# Mutating an antibody Fv against fungal aspartate-semialdehyde dehydrogenase

The starting design was an antibody Fv modelled against part of a fungal aspartate-semialdehyde dehydrogenase.

Starting design: VH: EVQLVQSGAEVKKPGSSVKVSCKASGYIILPHFVHWVRQAPGQSLEWIGYIWPVFDIKDYNQKFKNRATLTVDNPTNTAYMELSSLRSEDTAFYYCVNRINRDEYWGQGTLVTVSS VL: DIQLTQSPSTLSASVGDRVTITCRASESVDGLFGSTLTWFQQKPGKAPKLLMYAANNLASGVPSRFSGSGSGTEFTLTISSLQPDDFATYYCQQSRGSRRSFGQGTKVEVK

Target: MAPQAPINVGILGATGTVGQRFILLLSTHPFFKIHALGASSRSAGHPYVKAVKWKQASPIPETVREMIVQECKPEGAFKDCGVVFSGLDADVAGDIGMVVSDRIIP

Every structure here, and every gain, loss or tie, was computed rather than measured. Numbering is sequential along each chain, and binder residues are marked VH or VL.

VH CDR-H1 lay against target Gln4, Ile7, Phe31 and Phe32, while CDR-H2 covered a largely hydrophobic patch including target Leu25, Phe32, Val83 and Phe85. VL CDR-L1 reached target Leu12, Pro74 and Phe78, and both CDR3 loops met the target's C-terminal stretch. Each mutant was built on, and compared with, the best design so far: the incumbent.

Mutant 1. VH p.Pro31Arg and VH p.Phe33Ile replaced a proline resting on target Ile7, Phe31 and Phe32 and a ring against target Val100 and Asp102. Think of the pair as a large downgrade to predicted binding. No reliable pose emerged, and the mutations' effects could not be separated.

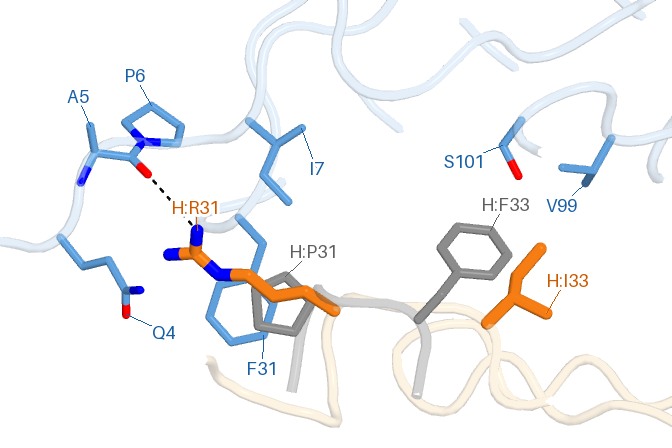
VH p.Pro31Arg and p.Phe33Ile, with old side chains gray, new ones orange, and target residues including Ile7, Phe31 and Val99 blue. Each close-up shows one of several predicted models, with close polar atoms joined by dashes; the description keeps to bonds found in a majority of the models.

Mutant 2. VL p.Leu32Tyr changed a residue touching target Leu12 and Leu88. Introduced into the binder, it left predicted affinity essentially conserved. Tyrosine kept both contacts and added target Cys72, but the salt bridge from VL Arg100 to target Asp102 disappeared, perhaps offsetting the gains.

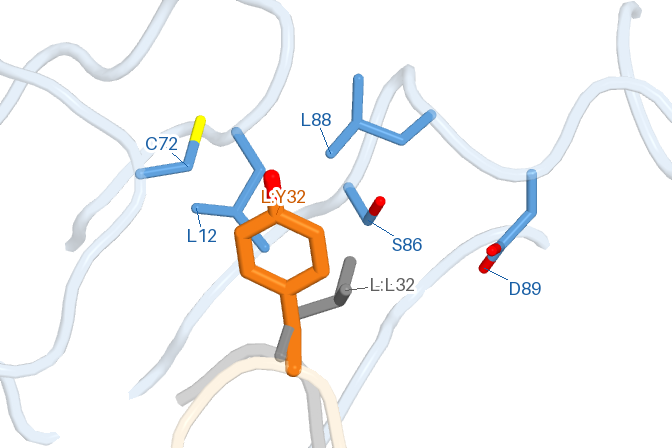
VL p.Leu32Tyr with target Leu12, Cys72 and Leu88.

Mutant 3. VH p.Phe55Met replaced a CDR-H2 ring lying against target Leu25, His29, Phe32 and Ile96. This form was predicted to grip the target less tightly. Methionine touched only target Phe85, suggesting that a flexible chain could not cover the patch as a flat ring had.

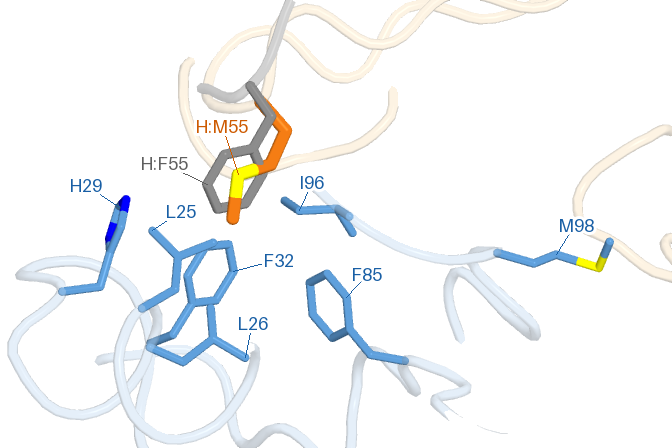
VH p.Phe55Met with target Leu25, His29, Phe32 and Phe85.

Mutant 4. VL p.Phe33Leu altered a CDR-L1 contact with target Pro74, Phe78, Val84 and Arg103. With it in place, computed binding was stronger, and this mutant became the incumbent. Leucine kept target Pro74, Phe78 and Val84, added Leu12 and Lys73, and hydrogen-bonded through its backbone to Arg103. The smaller, branched hydrophobe probably fitted this hollow better.

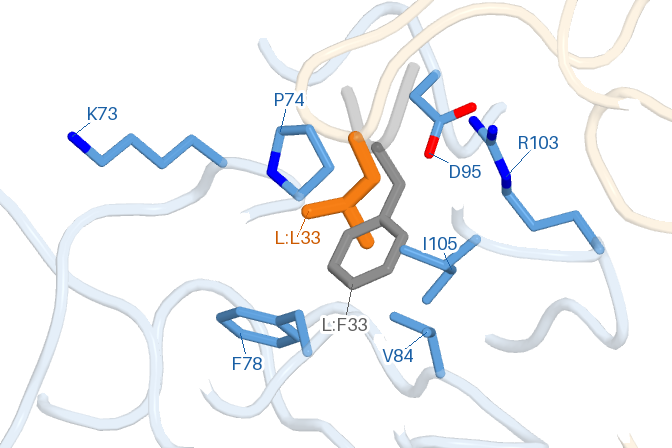
VL p.Phe33Leu with target Pro74, Phe78, Val84 and Arg103.

Mutant 5. VH p.Phe55Thr exchanged the ring on target Leu25, His29 and Phe32 for a short, polar side chain. Think of it as a major downgrade to modelled binding. Threonine held no lasting target contact, presumably lacking the reach and nonpolar surface for this patch.

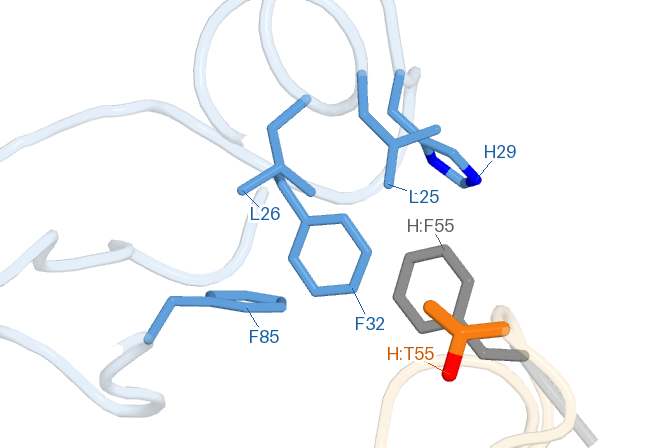
VH p.Phe55Thr with target Leu25, His29 and Phe32.

Mutant 6. VH p.Phe55Leu replaced the same ring, while VL p.Arg96Ser changed a CDR-L3 residue without a stable target partner. Together they compromised predicted affinity. Serine made no lasting contact, and leucine, like methionine, touched only target Phe85. That resemblance pointed to the missing ring, although neither mutation was tested alone.

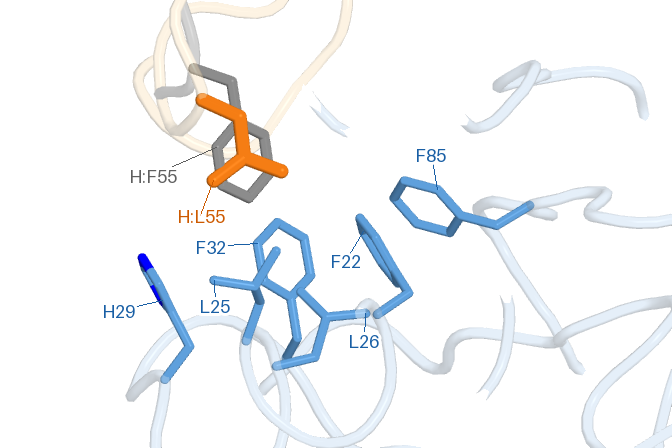
VH p.Phe55Leu with target Leu25, His29, Phe32 and Phe85.

Mutant 7. VH p.Phe33Tyr added a hydroxyl to the CDR-H1 ring against target Val83, Val100 and Asp102. This form was expected to grip less tightly. Tyrosine merely grazed target Val99, the pose shifted, and CDR-H3 lost its packing against target Ile104. The site may have lacked room or a partner for the hydroxyl.

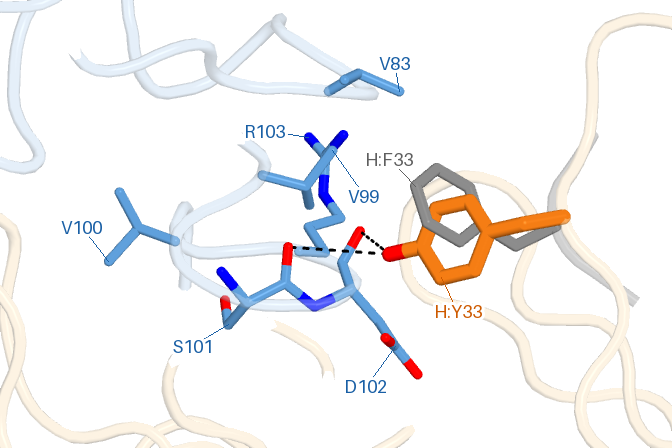
VH p.Phe33Tyr with target Val83, Val99, Val100 and Asp102.

Mutant 8. VH p.Pro31His changed only the proline on target Ile7, Phe31 and Phe32. With it in place, predicted binding was far weaker than the incumbent's. There was no trustworthy pose to inspect, but proline's compact, rigid ring plausibly shaped the loop and fitted where neither histidine nor arginine could.

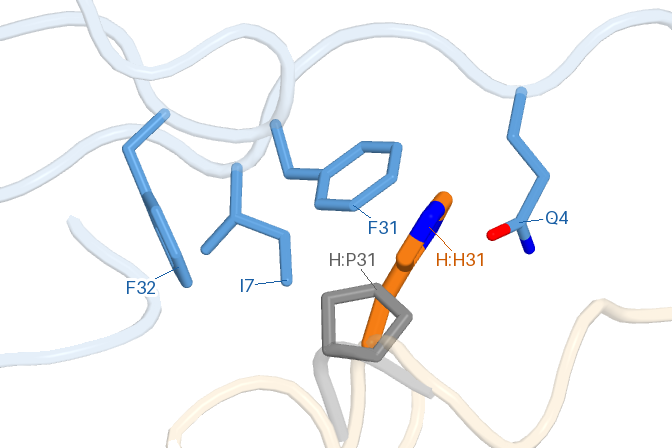
VH p.Pro31His with target Gln4, Ile7, Phe31 and Phe32.

Mutant 9. VL p.Ser35Glu altered a CDR-L1 residue whose backbone hydrogen-bonded to target Arg103. Think of it as neutral for predicted binding. Glutamate formed no persistent contact, despite the opposite charge nearby. VH Arg102 traded its bonds to the target backbone at Lys79 and Ile105 for one at Pro106, and such rearrangements may have balanced out.

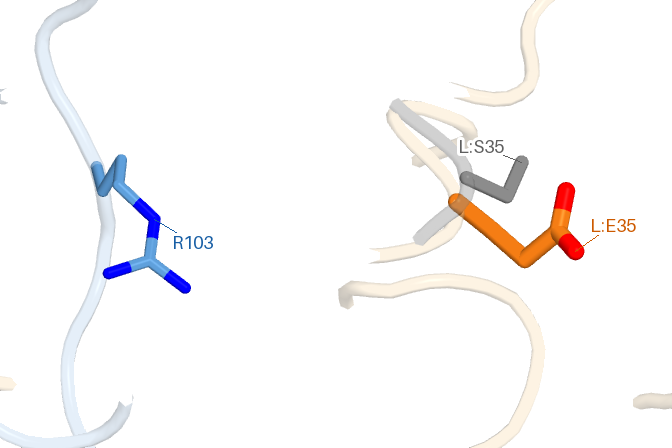
VL p.Ser35Glu with target Arg103.

Mutant 10. VH p.Tyr27Gln replaced a CDR-H1 ring that only brushed target Met1 and Gln4. Introduced into the binder, it conserved computed affinity. Glutamine hydrogen-bonded to target Gln4, but bonds to target Asp102 and Arg103 were lost elsewhere, possibly cancelling any benefit.

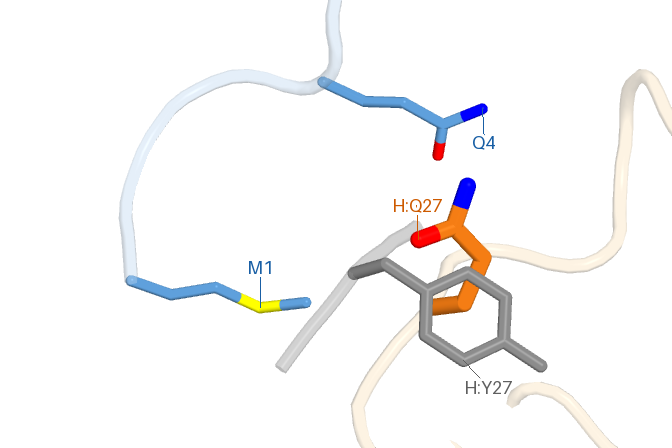
VH p.Tyr27Gln with target Met1 and Gln4.

Mutant 11. VH p.Gly26Asn added a side chain where glycine had skimmed target Met1. This form was predicted to grip about as tightly as the incumbent. Asparagine found no regular partner, consistent with a position on the rim of the interface.

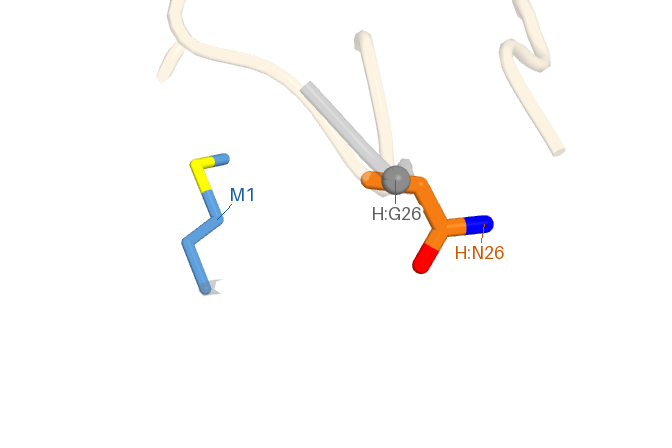
VH p.Gly26Asn with target Met1.

Mutant 12. VL p.Leu32Trp and VL p.Ala54Asp changed residues touching target Cys72 and Pro106, respectively. With both in place, modelled binding was about the same as the incumbent's. Tryptophan spread across target Leu12, Cys72 to Pro74, Phe78, Val99 and Val100, while the CDR-L2 aspartate only grazed target Arg103 and Ile104. Either the wider packing added little or losses elsewhere masked it.

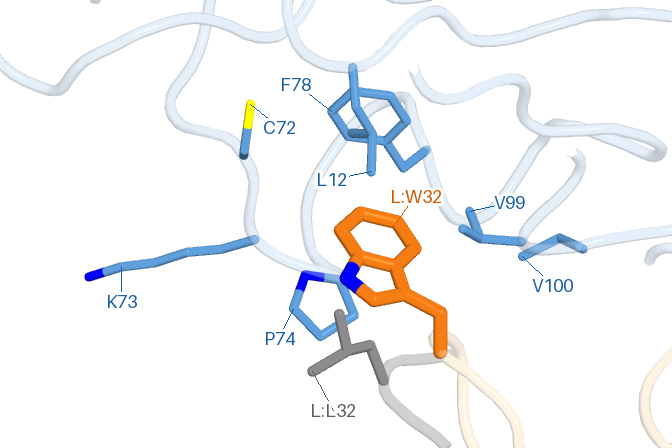
VL p.Leu32Trp with target Leu12, Cys72, Phe78 and Val100, the old binder overlaid on the new pose.

Mutant 13. VL p.Leu33Gln and VL p.Gly34Ser changed neighbours whose backbones bonded to target Arg103; the leucine also sat among target Leu12, Lys73, Pro74, Phe78 and Val84. Think of the pair as a severe downgrade to predicted binding. The Fv adopted a different pose, with glutamine scarcely reaching target Leu88 and serine disengaged. Putting a polar amide in a hydrophobic site, losing glycine's backbone freedom, or both could have been responsible.

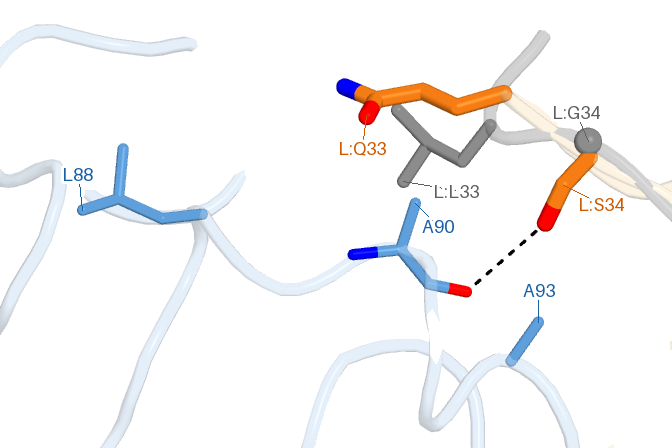
VL p.Leu33Gln and p.Gly34Ser with target Leu88, Ala90 and Ala93, the old binder overlaid on the new pose.

Mutant 14. VL p.Asp30Leu replaced a residue with no settled target contact, and VL p.Leu32Ile one touching target Cys72. Together they left predicted affinity conserved. Isoleucine met target Leu12, Cys72 and Leu88, while the new leucine stayed unengaged, so its hydrophobic surface probably had nothing to contribute.

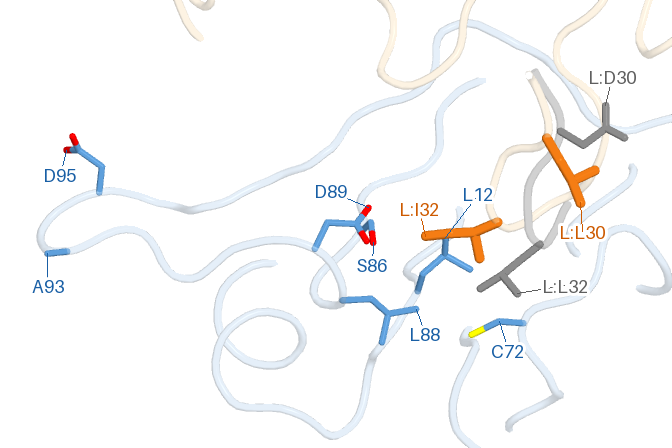
VL p.Asp30Leu and p.Leu32Ile with target Leu12, Cys72 and Leu88.

Mutant 15. VH p.Tyr50Arg changed a CDR-H2 residue without a consistent target partner, and VL p.Arg100Gln one lightly touching target Asp102. This form was computed to grip about as tightly. The new arginine bonded to the backbone of target Val100, but glutamine made no stable contact and VL Ser98 lost its bonds to target Asp102, apparently an even trade.

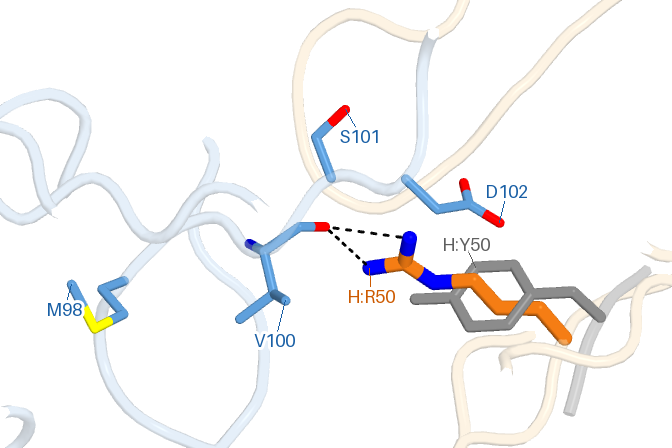
VH p.Tyr50Arg with target Met98, Val100 and Asp102.

Mutant 16. VH p.Ile28Pro replaced a residue touching target Gln4 and Phe31, with a backbone bond to the former; VH p.Phe55Tyr modified the ring on target Leu25, His29 and Phe32. With both in place, predicted binding roughly matched the incumbent's. In a shifted pose, proline lacked that bond but met target Met1, Gln4 and Phe31. Tyrosine hydrogen-bonded to target His29 and touched Phe32 and Ile105, supporting a preference for aromatic rings here.

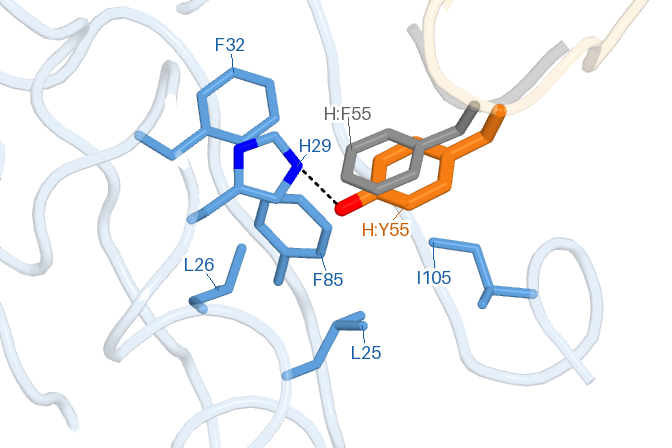
VH p.Phe55Tyr with target His29, Phe32 and Ile105.

Mutant 17. VH p.Trp52Phe shrank the CDR-H2 ring on target Phe32, Val83, Phe85 and Val100, and VL p.Leu32Val shortened the residue on target Cys72. Think of the pair as an upgrade to predicted binding; both passed into the new incumbent. Phenylalanine kept all of tryptophan's partners, and valine added target Leu12. VH Phe55 gained target Phe85, and VH Ile57 gained target Val100. Smaller side chains may have let the surfaces settle closer, though neither mutation could be credited alone.

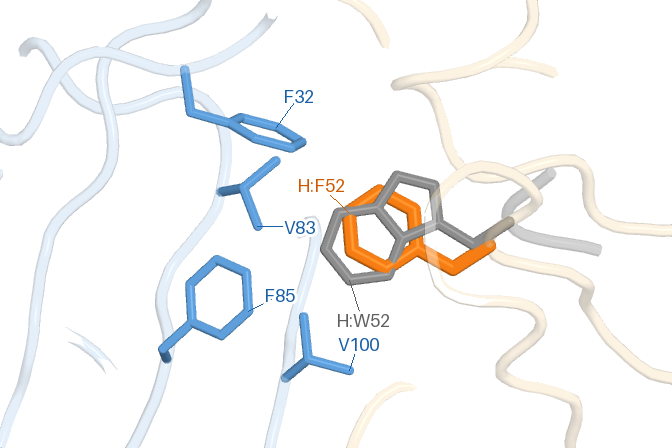
VH p.Trp52Phe with target Phe32, Val83, Phe85 and Val100.

Mutant 18. VH p.Phe52Ala removed that ring, and VL p.Arg96Gly removed a side chain that by then touched target Asp95 and bonded to the backbone of target Gly94. Together they greatly compromised predicted affinity. Neither replacement held a target contact, and VH Phe55 lost target Leu25, Leu26 and His29. A hydrophobic gap was a plausible cause, but losing the arginine may also have mattered.

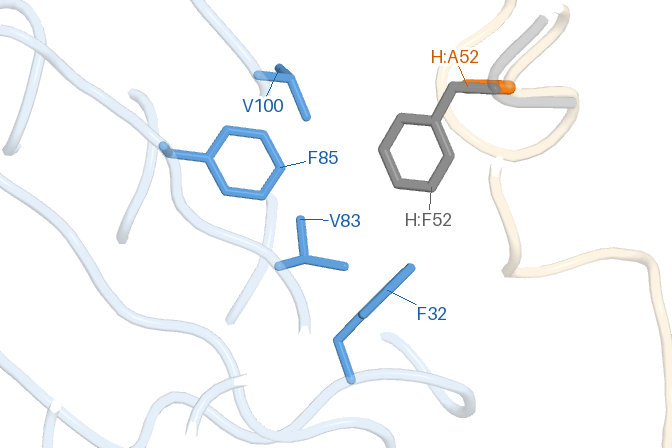
VH p.Phe52Ala with target Phe32, Val83, Phe85 and Val100.

The best design overall was mutant 17, carrying VH p.Trp52Phe, VL p.Leu32Val and VL p.Phe33Leu. Its predicted binding was far better than the starting design's, and its interface was modelled with confidence.

Final design: VH: EVQLVQSGAEVKKPGSSVKVSCKASGYIILPHFVHWVRQAPGQSLEWIGYIFPVFDIKDYNQKFKNRATLTVDNPTNTAYMELSSLRSEDTAFYYCVNRINRDEYWGQGTLVTVSS VL: DIQLTQSPSTLSASVGDRVTITCRASESVDGVLGSTLTWFQQKPGKAPKLLMYAANNLASGVPSRFSGSGSGTEFTLTISSLQPDDFATYYCQQSRGSRRSFGQGTKVEVK

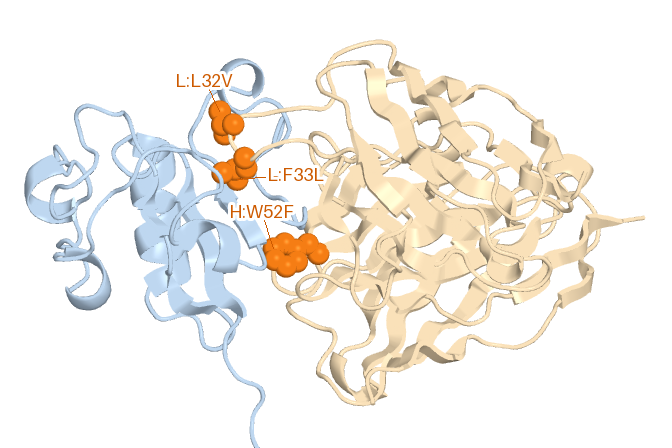
The final complex, with the target pale blue, the binder pale orange and side chains that differ from the start as orange spheres.

Against this target, the predictions favored hydrophobic side chains of fitting size and shape. In VH, that meant proline at 31 against target Ile7, Phe31 and Phe32, phenylalanine at 33 against target Val83 and Val100, and aromatic rings at 52 and 55 around target Phe32 and Phe85. In VL, it meant leucine at 33 among target Leu12, Phe78 and Val84, beside a position 32 that tolerated varied hydrophobic and aromatic residues. Hydrogen bonds framed this packing in the final model, notably from VH His32 to target Gln4, VH His35 to target Asp102, and the CDR-L1 backbone to target Arg103.

Changes at VH 26 and 27 or VL 30 and 35 brought no evident benefit, and extra contacts alone were a poor guide. The predictions argued against bulky polar residues at VH 31, tyrosine at VH 33 and non-aromatic residues at VH 55. On the evidence of paired mutations only, they also disfavored making VL 33 and 34 polar, or stripping the side chains from VH 52 and VL 96.